Engineer: The target is a single-stranded DNA-binding protein from Sphingobacteriaceae.

Target sequence: MYSNTGLNKVILVGYITREPRLHTYKDNSQQLVFTITTNEIIRSNNGEIEHTENHHIKIDTNHSALKHITLKKGDMVYVQGKLQTTAHIDEQHIKRYKTEVVANAIEFFKSSLPESLVQDIPQ

Starting nanobody, numbered sequentially along the chain: QVQLVESGGGLVQPGGRLRLSCAASGFNFFVAVMQWYRQSPGTERELVAAIQVIFGKTDYGDSVKGRFTISRDNAKTTVYLEMNSLKPEDTATYYCSAETSRGQYWGRGTQVTVSS

The predicted pose of the binder on its target:
């Protein structure tokens, strides 16, 4: 009997900054891979600094989260998933790490508040 | 299935207070702009307040600015409208709305009556 003893959850909202691409594995399974860029304001003792960060996202092409959506560069999206870090040893025998987000939910994100349907009172 | 269930409406005297609640389910609450609209008989539905859930950014109709406050509780996936200094002209059916990239969804409404 096995159960989870931890929590691994990531939520991202940002823009797709590189065109999504397919990655095909040896067993012919496919993942969609793309990059989301997030922007935030980091406050410090000396003011505010803008910080951007690139997040590498992957998701199986048959995943239900991709049902009825097509992702492209420039889309603003909400992504929910988990961190996955993999390692490999390069030709110089150096261990290298790659951290990705394995997505389980993707939705288009509306960044603006709605335009009012109530007219300004002319006065 | 999207559900928006309003509560907290009722009859109140001018100058009074009410707090409306909208419990949301059946969609991703965090990608939504949650909204309160109101409509009196013979008028068009008007936007009262809106909150972009994940970042908490708010906006208000001019007629309620400074008197009404929209807020949310992410753990309960619930949106609130705190209404202060109520006036007879605030009498209306108040509707909760959720706007997402897939469309806009509506609750059934709750009646607020401010008696003169």
């Amino acid at each position: 009997m096995y159960s989870n003893t931890g929590l691994n959850k990531v939520i991202l909202v940002g823009y797709i900054t590189r065109e999504p691409r397919l990655h095909t594995y040896k067993d012919n399974s496919q993942q969609l891979v793309f990059t989301i860029t997030t922007n935030e304001i980091i406050r410090s003792n000396n003011g505010e600094i803008e910080h951007t960060e690139n997040h590498h996202i992957k998701i199986d092409t048959n995943h239900s989260a991709l049902k009825h959506i097509t992702l492209k560069k420039g889309d603003m999206v909400y992504v929910q998933g988990k961190l996955q870090t993999t390692a490999h040893i390069d030709e110089q025998h150096i261990k290298r790490y790659k951290t990705e987000v394995v997505a389980n939910a993707i939705e288009f994100f509306k960044s603006s508040l709605p335009e009012s349907l109530v007219q300004d009172i002319p006065q | 299935q999207v559900q928006l269930v309003e509560s907290g409406g009722g009859l109140v005297q001018p100058g009074g207070r009410l707090r409306l609640s909208c419990a949301a389910s059946g969609f991703n609450f965090f990608v939504a702009v949650m909204q309160w609209y109101r409509q009196s008989p013979g008028t068009e539905r008007e936007l009262v307040a809106a909150i972009q859930v994940i970042f908490g950014k708010t906006d208000y109709g001019d007629s309620v600015k400074g008197r009404f406050t929209i807020s949310r509780d992410n753990a309960k996936t619930t949106v609130y409208l705190e209404m202060n200094s109520l006036k007879p002209e605030d009498t209306a059916t108040y509707y909760c709305s959720a706007e997402t990239s897939r469309g806009q969804y509506w609750g059934r409404g709750t009646q607020v009556t401010v008696s003169s």

Analyst: All structures and binding effects here are model predictions, and experiments might show something different.

Engineer: What does V31->L do in the nanobody's CDR1?

Analyst: Predicted binding is sharply reduced. The valine rests against the target's Y78, E107 and F109, and with leucine the nanobody has no reliable placement at all. Leucine is also hydrophobic but reaches farther, so the likely problem is a space too tight for it. The starting design remains the baseline.

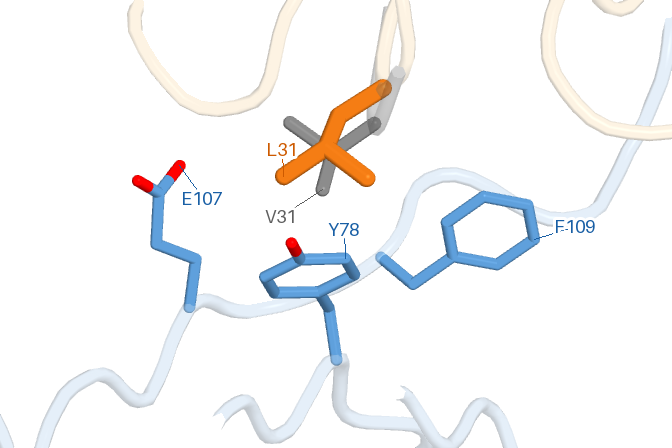
V31->L beside the target's Y78, E107 and F109, with the old side chain gray, the new one orange and target residues blue. The close-ups each come from a single predicted structure, whose polar contacts are dashed; the text counts only contacts that most of the models share.

Engineer: How about F30->N/V33->T, both in CDR1?

Analyst: The modelled interaction gets stronger. The phenylalanine only grazes the target's Y78 and F109, whereas the smaller asparagine settles against Y78. At position 33, valine skims the target's S112, L113 and P114, while threonine, similar in shape but carrying a hydroxyl, makes firmer contact with P114. Both polar replacements seem to fit more closely, though neither can be credited alone. This variant becomes the baseline.

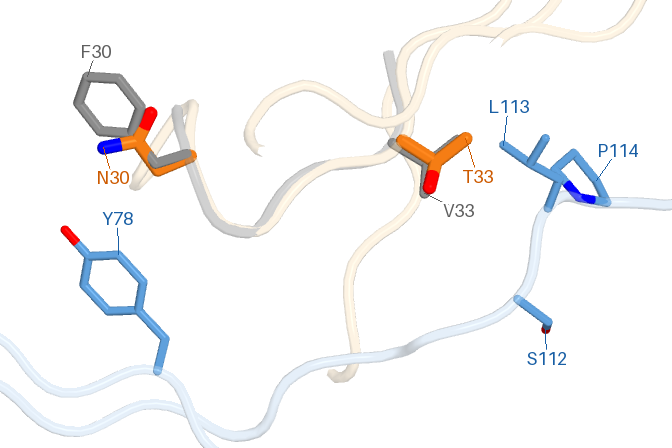
F30->N/V33->T with the target's Y78, S112, L113 and P114.

Engineer: And if that new asparagine is replaced, with N30->H?

Analyst: That is a poorer predicted binder. Histidine lies against the target's Y78 just as asparagine does, so the contacts don't explain the drop. A compact amide may suit the spot better than a ring, and N30 stays.

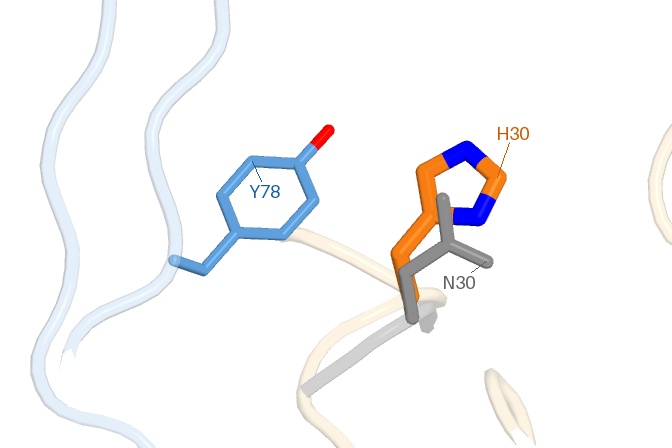
N30->H next to the target's Y78.

Engineer: What happens with N28->H, in the same loop?

Analyst: Computed binding goes down. Asparagine sits against the target's E107, and histidine keeps that contact while adding a hydrogen bond to it. However, the nanobody's V31 loses touch with the target's F109. The ring may nudge the loop, giving up hydrophobic contact worth more than the new bond. The baseline is unchanged.

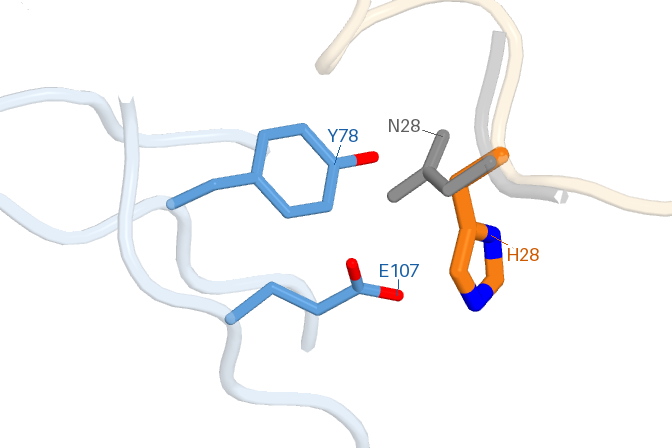
N28->H with the target's Y78 and E107.

Engineer: What about N28->E/I51->R, spanning CDR1 and CDR2?

Analyst: It is predicted to bind far worse, and the complex has no dependable arrangement. Glutamate would put a negative charge where asparagine meets the target's acidic E107. I51 only brushes the target's L113, and a long, charged arginine there might disturb the nanobody's own core. Either could be responsible, and neither is kept.

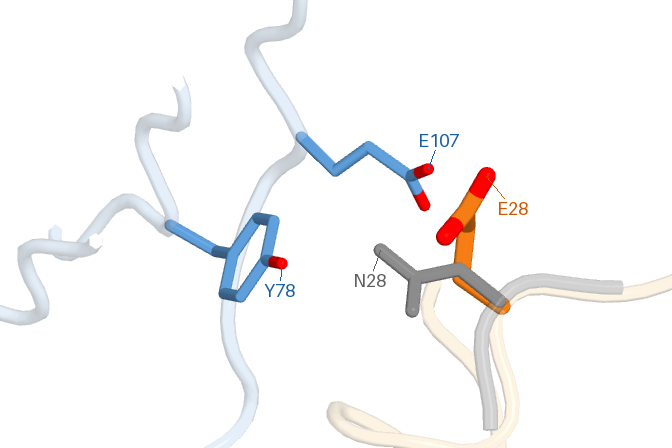
N28->E near the target's Y78 and E107, with the variant laid onto the earlier design's pose.

Engineer: How does N30->I/S101->Y fare, in CDR1 and CDR3?

Analyst: The modelled interaction gets much weaker, again without a trustworthy binding geometry. In the baseline, N30 touches the target's Y78, while S101 lies against the target's F108 and hydrogen-bonds to its backbone. The variant trades these small polar side chains for a branched hydrocarbon and a large ring. It doesn't show which matters more, and both changes are dropped.

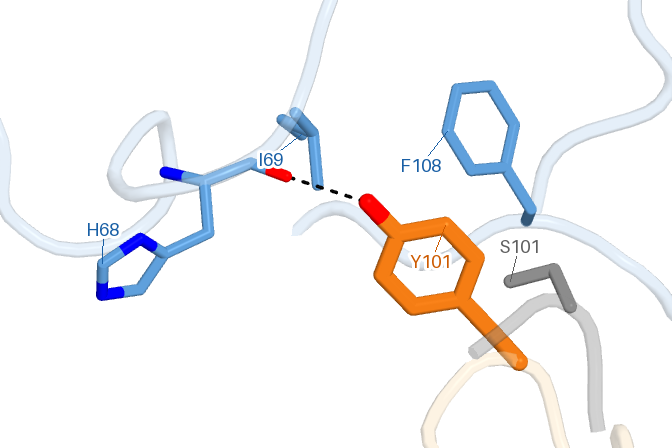
S101->Y with the target's H68, I69 and F108.

Engineer: What does N28->I give?

Analyst: Predicted binding is improved. Where asparagine contacts the target's E107, isoleucine leans on the target's Y78, a natural pairing of hydrocarbon and aromatic ring. In CDR3, R102 gains a hydrogen bond to the backbone of the target's H68 and fits more closely against E107, although the nanobody's F55 leaves the target's V13. The benefit may come partly from this wider resettling. I28 joins the baseline.

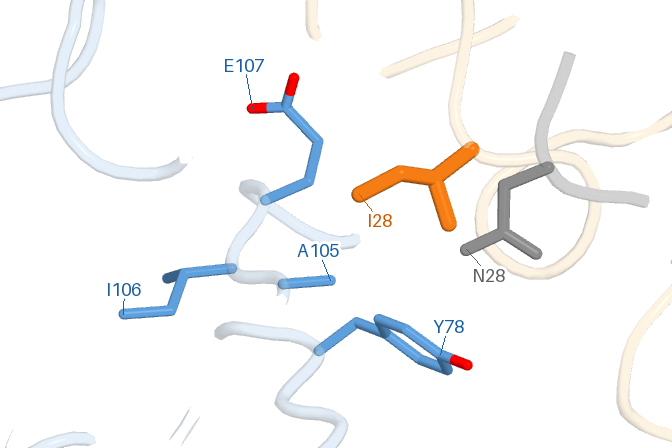
N28->I among the target's Y78, A105, I106 and E107.

Engineer: Then I28->K, at the same position?

Analyst: Computed binding falls steeply. Lysine reaches both Y78 and E107 on the target, but forms no salt bridge with the glutamate. The nanobody's N30 loses a hydrogen bond it makes to Y78 in the baseline, and R102 loses its H68 bond and close fit against E107. F55 returns to the target's V13, which evidently doesn't compensate. A long, charged side chain seems unable to hold the arrangement isoleucine supports, so I28 stays.

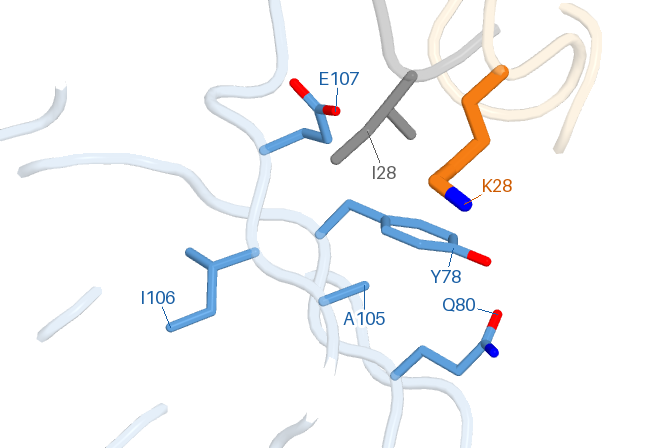
I28->K with the target's Y78, Q80, A105, I106 and E107.

Engineer: What about S101->F in CDR3?

Analyst: Predicted binding is essentially unchanged. Phenylalanine keeps the contact with the target's F108 but gives up serine's hydrogen bond to that backbone, and the ring's larger surface may offset the loss. Since a ring can fit here, suspicion for the earlier N30->I/S101->Y result shifts toward N30->I, though tyrosine's hydroxyl and the different baseline leave that open. The serine is retained.

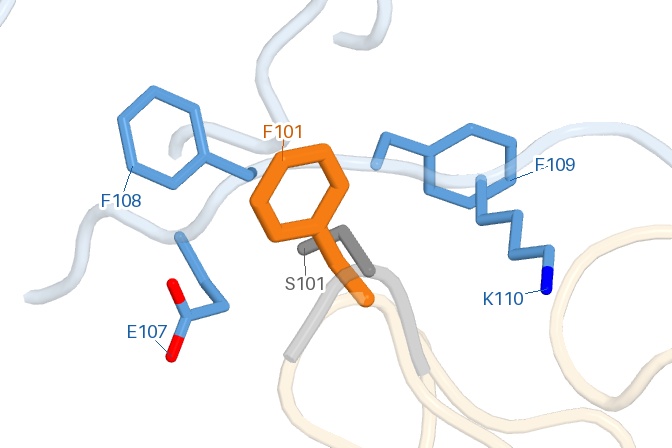
S101->F alongside the target's E107, F108, F109 and K110.

Engineer: And its neighbor, with R102->Q?

Analyst: This variant is predicted to bind worse. Arginine forms a salt bridge with the target's E107, lies along that side chain and hydrogen-bonds to the target's H68 backbone. The shorter, neutral glutamine manages only a hydrogen bond to E107. The nanobody's I28 picks up the target's E107 and F55 picks up V13, while V31 loses F109. Charge and reach both appear useful, and R102 stays.

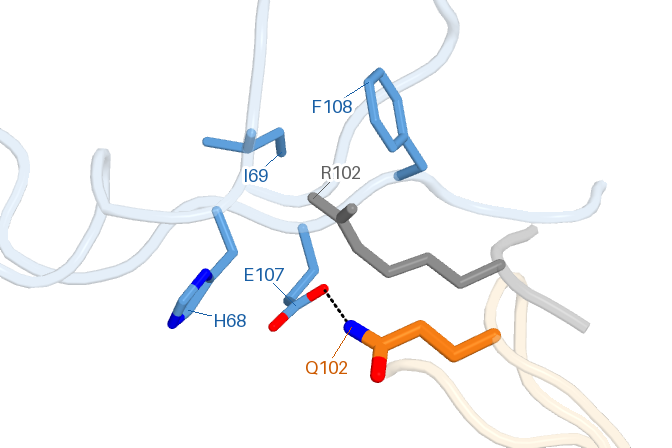
R102->Q with the target's H68, I69, E107 and F108.

Engineer: What comes of Q52->Y in CDR2?

Analyst: It is a much poorer predicted binder. Glutamine hydrogen-bonds to the backbone of the target's S111, and with tyrosine the nanobody's position on the target becomes uncertain. A slim, flexible amide can approach a backbone closely, whereas a rigid ring probably crowds it. The baseline keeps Q52.

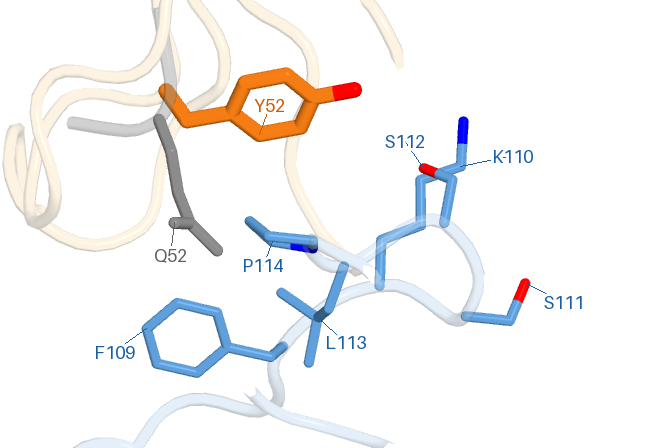
Q52->Y beside the target's stretch from F109 to P114.

Engineer: How about E99->R/R102->S, both in CDR3?

Analyst: Predicted binding is greatly reduced. The baseline pairs the nanobody's E99 with the target's K110, and its R102 with the target's E107. Those salt bridges vanish, along with the bond to H68, and neither new residue keeps a lasting contact. I28 does gain contact with E107. Arginine at 99 would bring a positive charge toward lysine, and serine at 102 is short and neutral, so both plausibly contribute. Neither is carried forward.

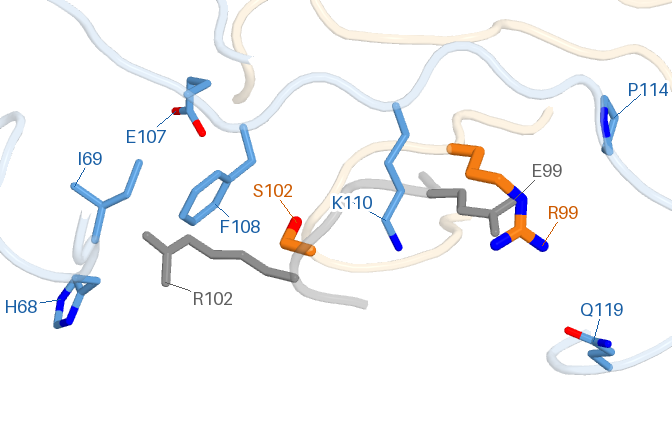
E99->R/R102->S with target residues including H68, E107, F108 and K110.

Engineer: What does I28->A do back in CDR1?

Analyst: The modelled interaction weakens considerably. Alanine touches the target's E107 in place of Y78. As with lysine, the nanobody's R102 loses its H68 bond and snug fit on E107, while F55 regains the target's V13. Being nonpolar is apparently not enough, and isoleucine's size and branched shape seem to matter too. It remains in the baseline.

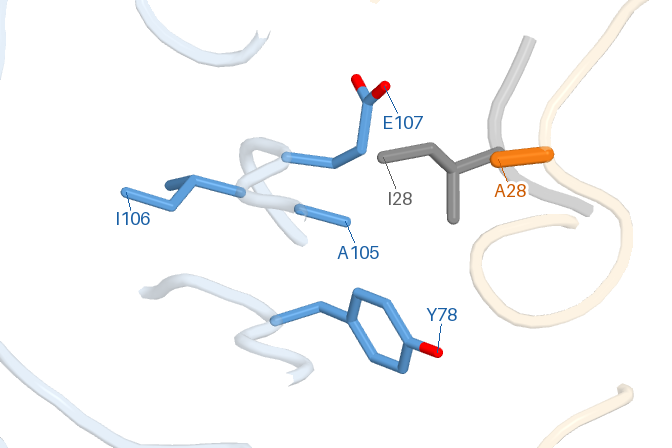
I28->A near the target's Y78, A105, I106 and E107.

Engineer: And T100->A/R102->P in CDR3?

Analyst: Computed binding goes down. T100 has only a glancing contact with the target's K110, and neither alanine nor proline engages the target steadily, so arginine's links to E107 and H68 are gone. The nanobody also loses the hydrogen bonds from N30 to Y78 and from S101 to F108, plus V31's contact with F109. Its Q52 and F55 gain contact with the target's F109 and V13, respectively. Losing arginine is a likely cause, but proline's rigidity or the alanine could contribute. The baseline stands.

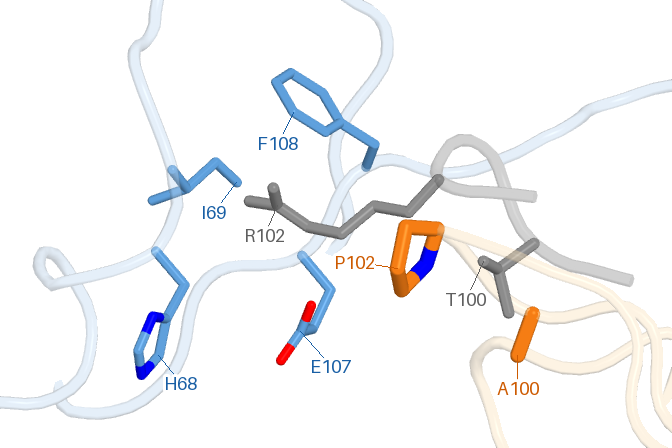
T100->A/R102->P with the target's H68, I69, E107 and F108.

Engineer: What happens with A50->Y in CDR2?

Analyst: It is a better predicted binder. Alanine hardly reaches the target's L113 and P114, while tyrosine lies against both. Aromatic rings pair well with leucine and proline, and this one probably fills space that the methyl group leaves empty. Y50 is carried into the baseline.

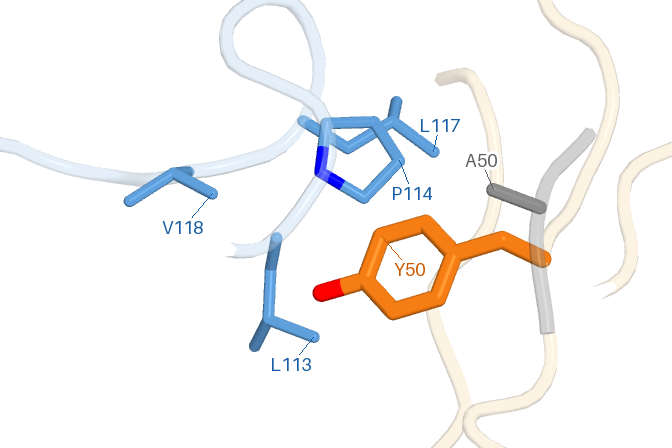
A50->Y with the target's L113, P114, L117 and V118.

Engineer: What about D59->E, also in CDR2?

Analyst: The modelled interaction stays about the same. Aspartate rests against the target's L117, and the longer glutamate only skims it. The charge is preserved, and that contact seems to count for little. D59 is kept.

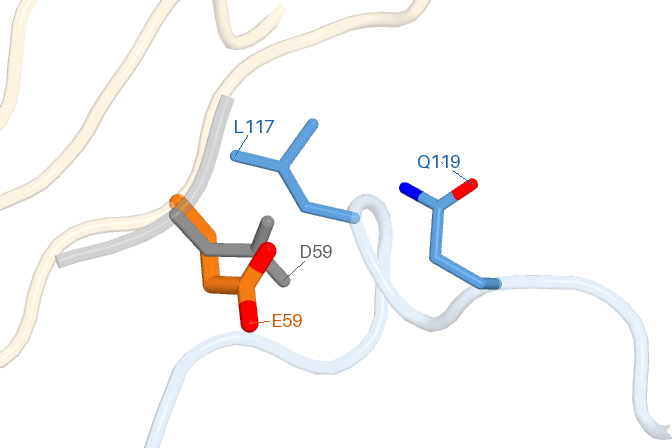
D59->E near the target's L117 and Q119.

Engineer: Which design comes out best overall?

Analyst: The one carrying N28->I/F30->N/V33->T/A50->Y. It is predicted to bind far better than the start, with a confidently modelled interface.

Final sequence: QVQLVESGGGLVQPGGRLRLSCAASGFIFNVATMQWYRQSPGTERELVAYIQVIFGKTDYGDSVKGRFTISRDNAKTTVYLEMNSLKPEDTATYYCSAETSRGQYWGRGTQVTVSS

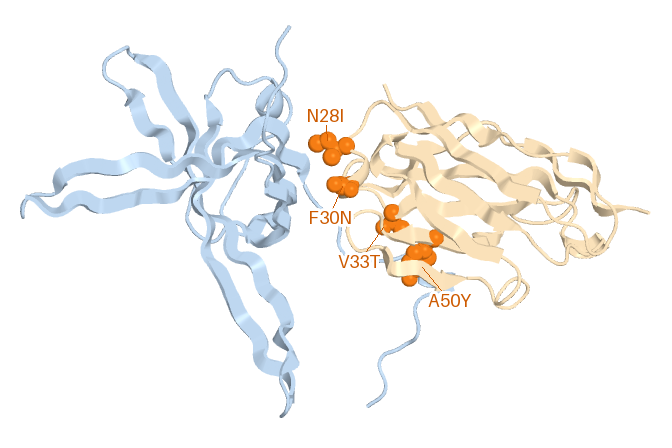
The whole final complex, with the target pale blue, the nanobody pale orange and side chains that differ from the start as orange spheres.

Engineer: So what does this target want from a binder?

Analyst: The predictions favor a close fit around the target's Y78 and F109. On the nanobody, that means a branched hydrophobic isoleucine at 28, a compact hydrogen-bonding asparagine at 30 and a small valine at 31, with I54 and F55 adding nonpolar cover. Along the target's L113 and P114, they favor an aromatic ring at nanobody position 50 and a slender glutamine at 52, with T33 also touching the proline.

In CDR3, the favored side chains complement the target's charges: arginine at 102 for E107 and the H68 backbone, and probably glutamate at 99 for K110. Position 101 accepts serine or phenylalanine, and 59 accepts either acid.

The predictions argue against extra bulk at 31 or 52, histidine at 28 or 30, lysine or alanine at 28, and giving up the arginine at 102.